# Side-chain changes in a minibinder against a Streptosporangium carrier protein

A serine at the start of a helix marks this site on the target, a carrier domain-containing protein from Streptosporangium. Beside it lie a hydrophobic patch, several charged side chains and a glycine-containing loop. All structures and outcomes here are computed, by modelling each complex and rating its interface, and none is measured.

Target sequence: MTEPLAIGIAGMISTACEGRLTPEEILGSDISLSALGVTSLAVLRLIDAVEERFDVLLDLGGSAAYLDSFPLLVGHVDATLASRVVVVEIARSR

Starting binder, 64 residues: SDELRRRARQVARVLFEMYPLISLEEAAEAIKEHLPGLSDEEVEEILEEVIEELREERRRRRRQ

Co-folded model of the target and the binder:
Amino acid sequence: MTEPLAIGIAGMISTACEGRLTPEEILGSDISLSALGVTSLAVLRLIDAVEERFDVLLDLGGSAAYLDSFPLLVGHVDATLASRVVVVEIARSR
Amino acid sequence: SDELRRRARQVARVLFEMYPLISLEEAAEAIKEHLPGLSDEEVEEILEEVIEELREERRRRRRQ
């Protein structure tokens, strides 16, 4: 798990919840985001925040299970960014 | 627009998967905040369509 990315996403979740959960509570928890009390409104705010912050599109066409799991969400964003960074570096080199 | 409606259906399915006890009012509120280009009527229509889709999917699973 990429610690700086995980800290950043935990902060975004905290902000989406209007501070009802701290980043520390999110980082330290082994239960799902919905079980932690992340609301439906907060999840949609989180999707917007992640897509805007990292300039990515989250996959909403398949299973949403990863959105409910903090480590799977971080892994999904990390994999998406790794793919984009490679493409950007190749384009810049040319 | 067709793209907004498609996105709304995707979002509705996310909400129903993550929050199986979500009310229609709560789901509609969340979708309207997320996609403000949709009217109240469009959001309600989309939610009804998605609920029927999910019911049909459950019926197919039971027969397997």

Each step alters the template, meaning the best design so far. Changes are always to the binder.

## Step 1: R7I, E17W, H34R

Binder R7 forms a salt bridge with target E51, E17 hydrogen-bonds to target S63 and the A64 backbone, and H34 meets target L44 and D48. With all three replaced, predicted affinity decreases sharply. No reliable pose emerges, so the lost polar contacts are only a possible cause.

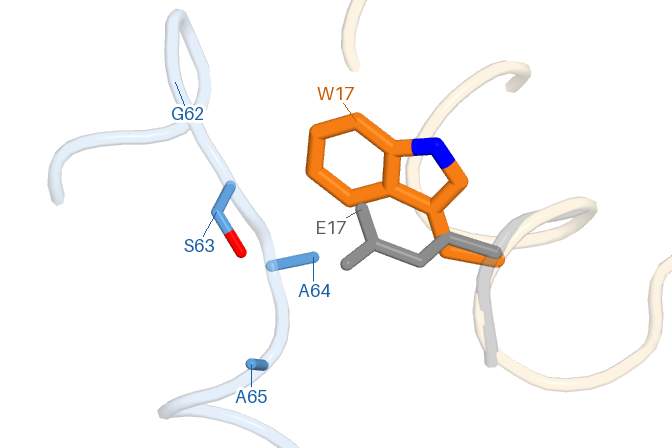
E17W laid onto the template's pose near target S63 and A64, with the old side chain gray, the new one orange and target residues blue. The close-ups each come from a single predicted structure, whose polar contacts are dashed; a bond that most other predictions lack is treated as absent in the text.

## Step 2: Q10N, Y19M, E26V

Binder Q10 rests on target L60, and E26 hydrogen-bonds to target S40. Y19, in a binder loop, sits among target S34, V38, T39, S40 and V43. The variant is far inferior by the score and cannot be placed with confidence. Losing the well-surrounded ring may contribute.

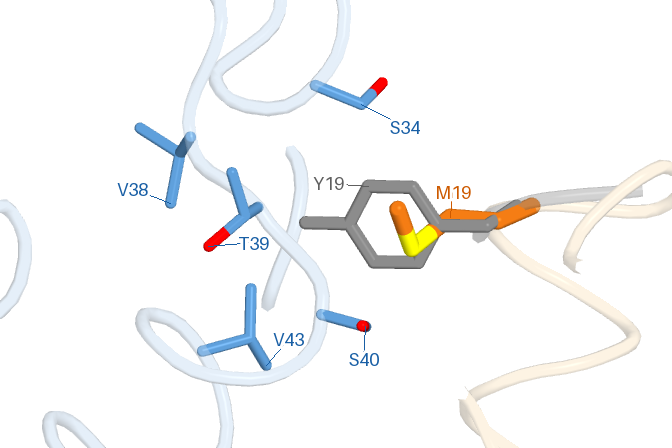
Y19M laid onto the template's pose beside target V38, T39 and S40.

## Step 3: R7K, V14A, E17D, M18W

Along the binder's first helix, R7 pairs with target E51, V14 covers target L60, A64 and L67, E17 bonds to the target loop, and M18 touches target V43, L67 and D68. This design is expected to be a much weaker binder. Its pose is uncertain, and no single change can be blamed.

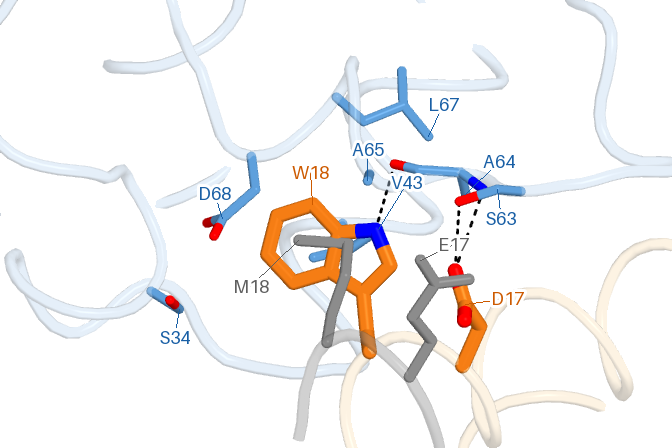
M18W and E17D near target V43, S63, A64, L67 and D68.

## Step 4: M18K

Lysine replaces the methionine lying against target V43, L67 and D68. Predicted affinity decreases greatly, and no dependable pose remains. Although target D68 is acidic, a charge is probably costly beside the valine and leucine.

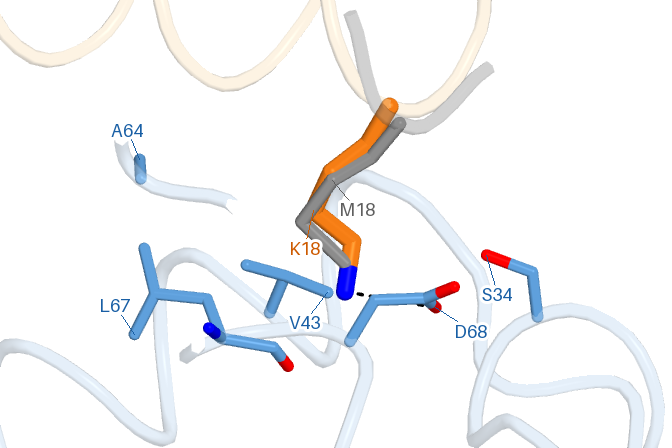
M18K beside target V43, L67 and D68.

## Step 5: V11N, L15M, I22V, E33R

Binder V11 and L15 both lean on target L44, I22 grazes target S40, and E33 meets target L41 and pairs with R45. By the score the result is far inferior, with no settled placement. Asparagine against a leucine and arginine facing another arginine are both plausible penalties.

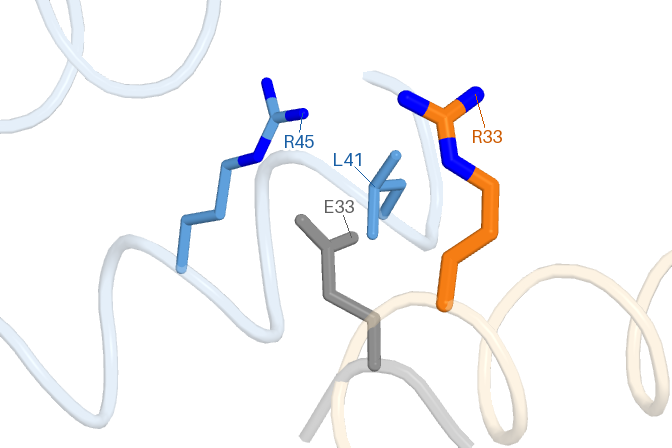
E33R beside target L41 and R45.

## Step 6: L15F, E17Y, Y19R

Binder L15 touches target S40 and L44, E17 bonds to target S63 and A64, and Y19 fills the pocket by target V38. A much weaker binder is expected. The model gives no trustworthy pose, though crowding or a charge in the pocket could be responsible.

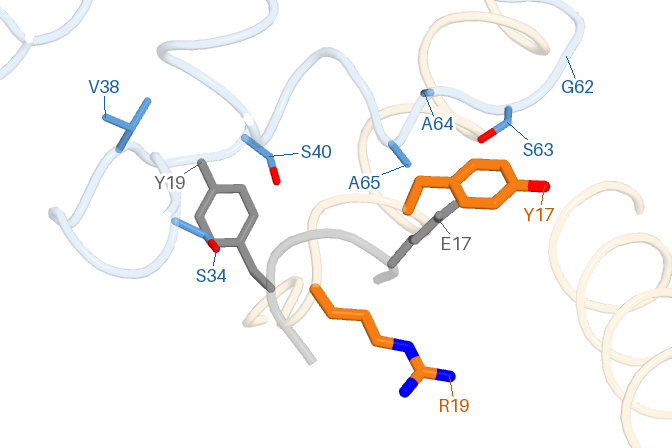
Y19R and E17Y near target V38, S40, S63 and A64.

## Step 7: E17Q

An amide replaces the carboxylate that hydrogen-bonds to target S63 and the A64 backbone. Predicted affinity increases greatly, and this becomes the template.

Q17 bonds to the backbone of target G62 and A64. Glutamine can donate as well as accept hydrogen bonds, which likely suits this loop, and it removes a negative charge near an acidic target. Elsewhere, binder R7 gains a salt bridge to target D48, R13 bonds to the target G61 backbone, and V14 reaches target I47. Binder E33 loses its bridge to target R45.

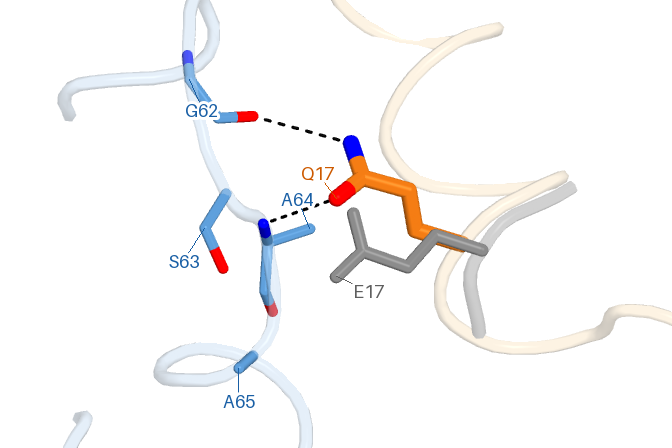
E17Q beside target G62, S63 and A64.

## Step 8: Y19F

This change removes the hydroxyl from a tyrosine that bonds to the backbone of target V38 and T39. Predicted affinity is essentially unchanged, and the template keeps Y19. F19 lacks those bonds but contacts target S34, V38, T39, S40 and V43, suggesting that the ring matters more than the hydroxyl.

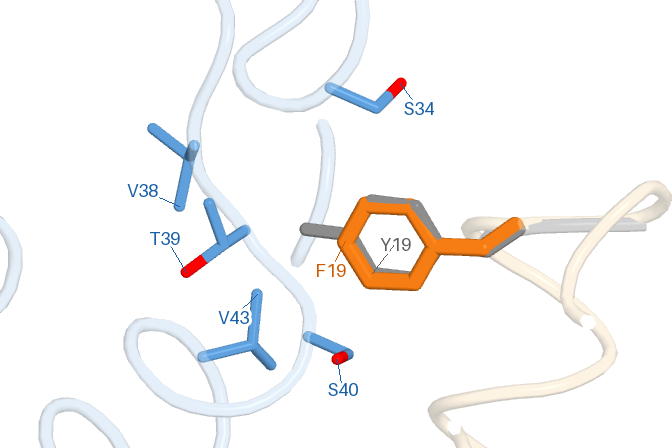
Y19F among target S34, V38, T39, S40 and V43.

## Step 9: R13S, L15N, I22Y

Binder R13 bonds to the target G61 backbone, L15 lies on target S40 and L44, and I22 only brushes that serine. The variant is expected to bind far more weakly and has no clear pose. Putting a polar group against target L44 may be part of the cost.

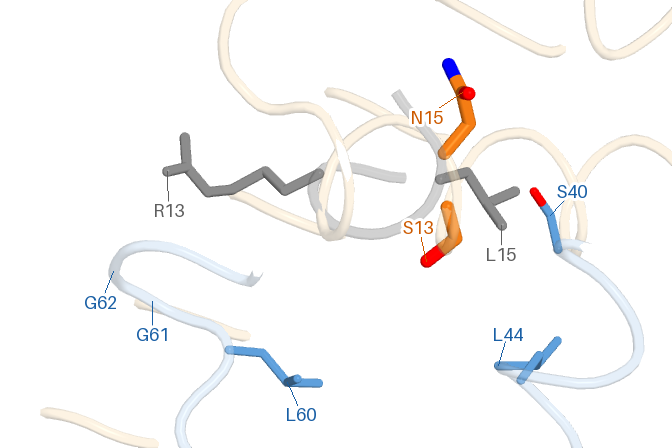
L15N and R13S near target S40, L44 and G61.

## Step 10: V11F, M18V, Y19F, A30S

Binder V11 touches target L44, M18 meets target V43, L67 and D68, Y19 occupies the pocket, and A30 lies against target S40 and L41. The combination is superior by the score, and all four changes enter the template.

F11 spans target L44 and I47, S30 adds a hydrogen bond to target S40, and binder H34 now touches target R45. F19 stays in the pocket, while V18 reaches only target D68. Since Y19F alone is neutral, the gain probably lies among the other changes.

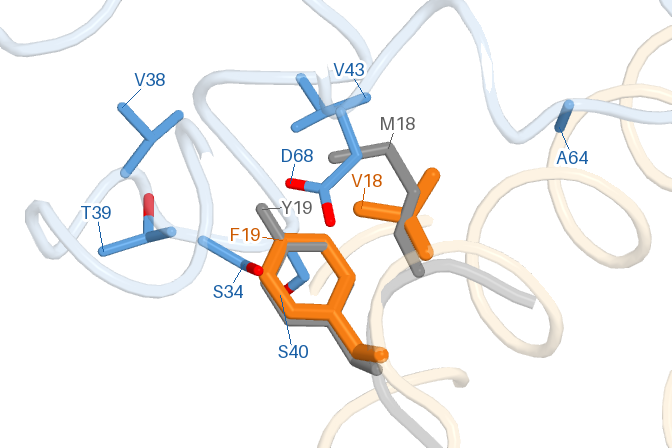
Y19F and M18V near target V38, S40, V43 and D68.

## Step 11: Q10E, F11L, F19I, E33S

Binder Q10 touches target L60, F11 covers target L44 and I47, F19 fills the pocket, and E33 rests on target L41. Predicted affinity decreases steeply. L11 keeps only target L44, I19 keeps only target S40, and S33 hardly reaches target L41. Hydrogen bonds to target G61 and G62 also go. The aliphatic side chains seem unable to cover what the rings cover.

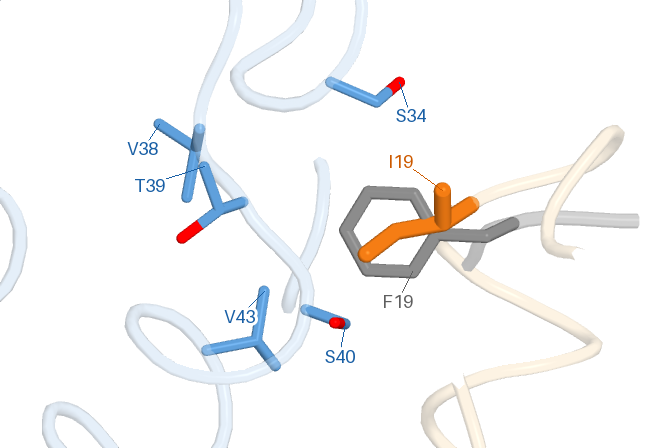
F19I among target S34, V38, S40 and V43.

## Step 12: V18W, F19T, I31L, E33F

Binder V18 touches target D68, next to F19 in the pocket, while I31 skims target L44 and E33 meets target L41. This variant is much inferior by the score.

W18 reaches into the pocket and bonds to the target V38 backbone, but T19 is nearly out of contact, and L31 and F33 make no lasting contact. Binder V14 shifts from target L60 and A64 to L44, and S30 loses its hydrogen bond. Filling the pocket from the neighboring position apparently fails to offset these losses.

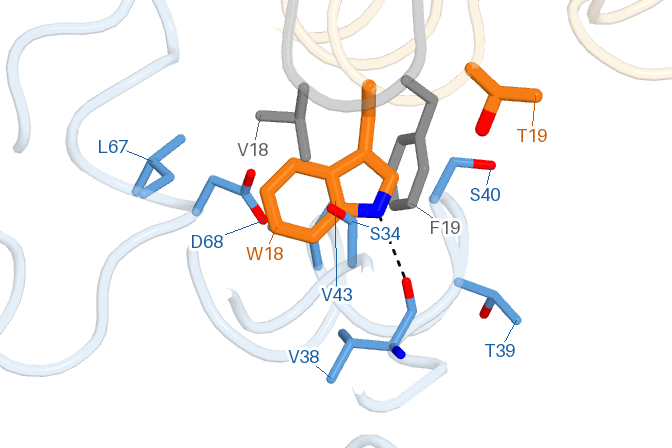
V18W and F19T near target S34, V38, V43 and L67.

## Step 13: R63G

R63, at the end of the binder's third helix, has no stable contact with the target. Predicted affinity holds about level, and the template stays. Glycine makes no contact either, which likely explains the indifference.

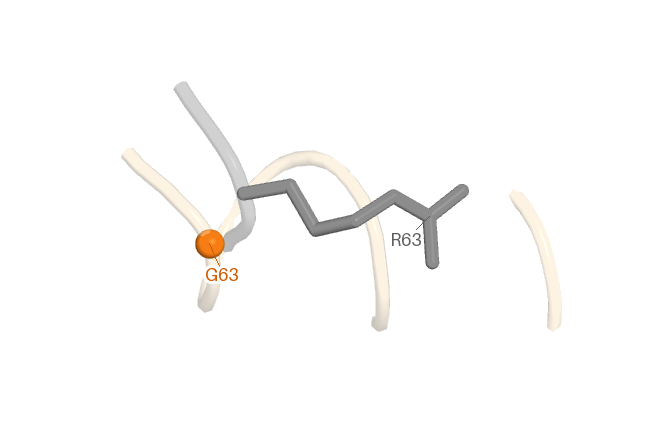
R63G, with no target residue close enough to draw.

## Step 14: F11N, F19Q, I22L, E26K

Binder F11 covers target L44 and I47, F19 sits in the pocket, and I22 and E26 respectively graze and hydrogen-bond to target S40. The design is expected to be a far weaker binder. No convincing pose is found, plausibly because amides replace both hydrophobic rings.

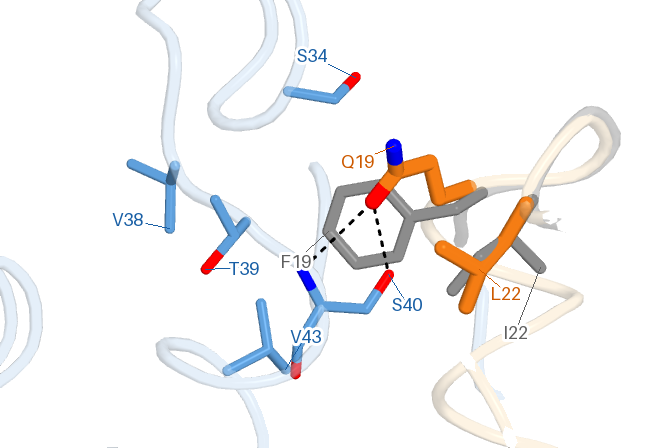
F19Q and I22L near target V38, T39 and S40.

## Step 15: F11M, R13G, E33N

In the template, F11 lies across target L44 and I47, R13 bonds to the target G61 backbone, and E33 touches target L41. Predicted affinity decreases. N33 keeps its contact, but M11 misses target I47 and G13 loses the bond. Either loss could matter, as could glycine loosening the helix.

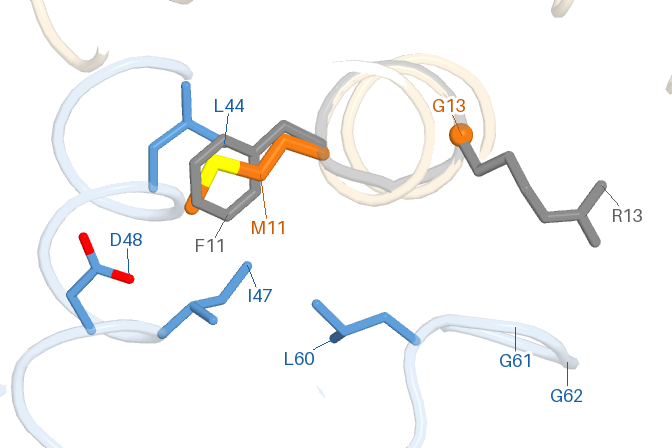
F11M and R13G near target L44, I47 and G61.

## Step 16: Q10D, F19L, S30G

Binder Q10 meets target L60, F19 holds the pocket, and S30 bonds to target S40. The score marks this variant as far inferior. D10 still touches target L60, but L19 and G30 scarcely reach the target, and the bonds to target G61 and G62 disappear. Like isoleucine, leucine appears a poor substitute for the flat ring.

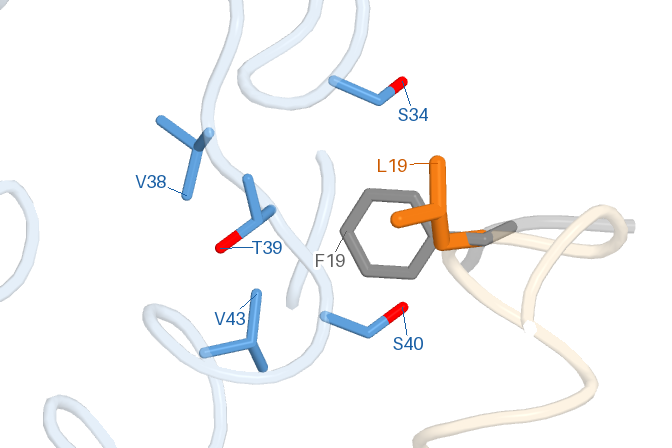
F19L among target S34, V38, S40 and V43.

## Step 17: E49D

Binder E49 sits in the third helix without a persistent target contact. The variant is expected to bind about equally well and is not carried forward. D49 keeps the charge and likewise stays off the interface.

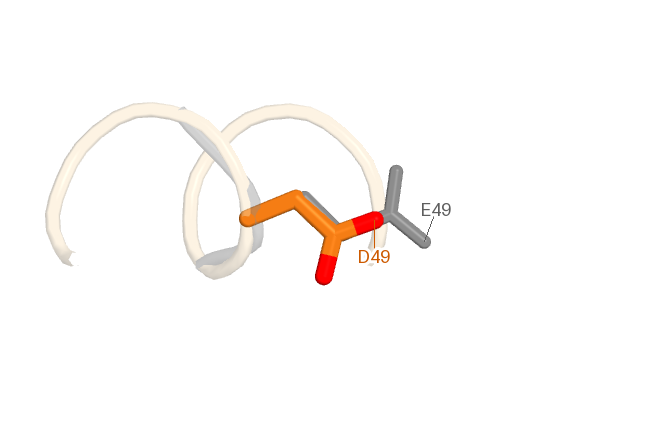
E49D, with no target residue within drawing range.

## Step 18: H34L, V43I, I51D

Binder H34 touches target L44, R45 and D48, hydrogen-bonding to D48 and the L44 backbone. Binder V43 and I51, in the third helix, make no regular contact. Predicted affinity increases, and all three changes join the template.

L34 lies against target L41, L44 and R45, so hydrophobic packing may more than repay the lost hydrogen bonds. Binder I43 and D51 remain off the interface, though an indirect contribution cannot be excluded.

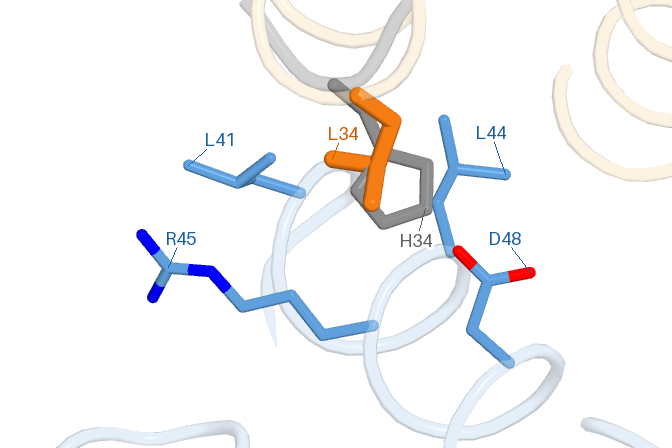
H34L beside target L41, L44, R45 and D48.

## Step 19: F11D, R13Y, Q17N, F19H

Binder F11 covers target L44 and I47, R13 and Q17 bond to the target loop's backbone, and F19 fills the pocket. A far weaker binder is expected, and its pose is unresolved. Aspartate on the hydrophobic patch is one likely cost, and the shorter amide may not reach the loop.

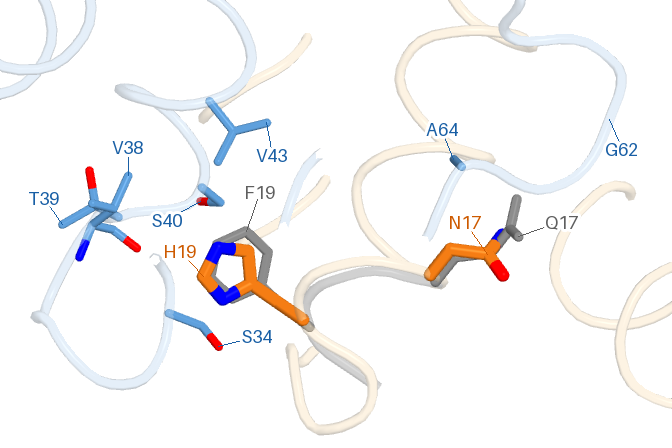
F19H and Q17N near target V38, S40, G62 and A64.

## The design with V11F, E17Q, M18V, Y19F, A30S, H34L, V43I and I51D

The best design is the template from step 18, which includes the changes of steps 7 and 10. Its interface is modelled with confidence, and it is expected to be a much stronger binder than the start.

Final sequence: SDELRRRARQFARVLFQVFPLISLEEAAESIKELLPGLSDEEIEEILEEVDEELREERRRRRRQ

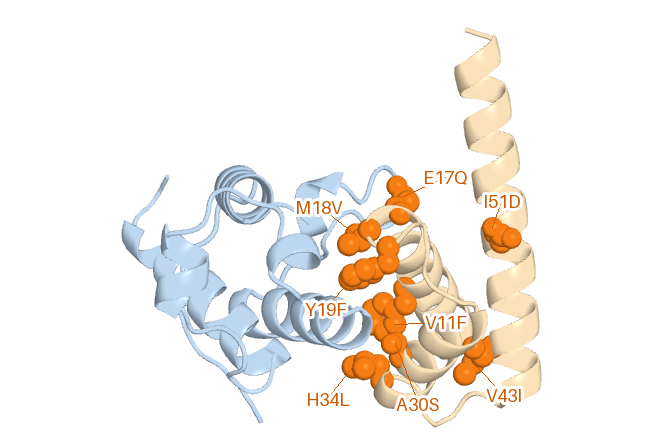
The final complex, with the target pale blue, the binder pale orange and side chains that differ from the start as orange spheres.

## What the target wants from a binder

The predictions favor phenylalanine or tyrosine at binder position 19, in the pocket beside target S40, and glutamine at 17, facing the backbone of target G62 and A64. E17Q is the only gain traced to a single change.

They also favor hydrophobic cover for target L41, L44 and I47, supplied by binder F11, V14, L15 and L34. Around this core, binder E26 and S30 hydrogen-bond to target S40, R13 bonds to target G61, and R7 pairs with target D48 and E51. Support for these positions comes only from combined changes.

At binder position 18, methionine or valine is accommodated, while lysine is strongly disfavored. Other things to avoid, judging from combined changes, are aliphatic or strongly polar replacements for the ring at 19, polar residues at 11 or 15, and tryptophan at 18.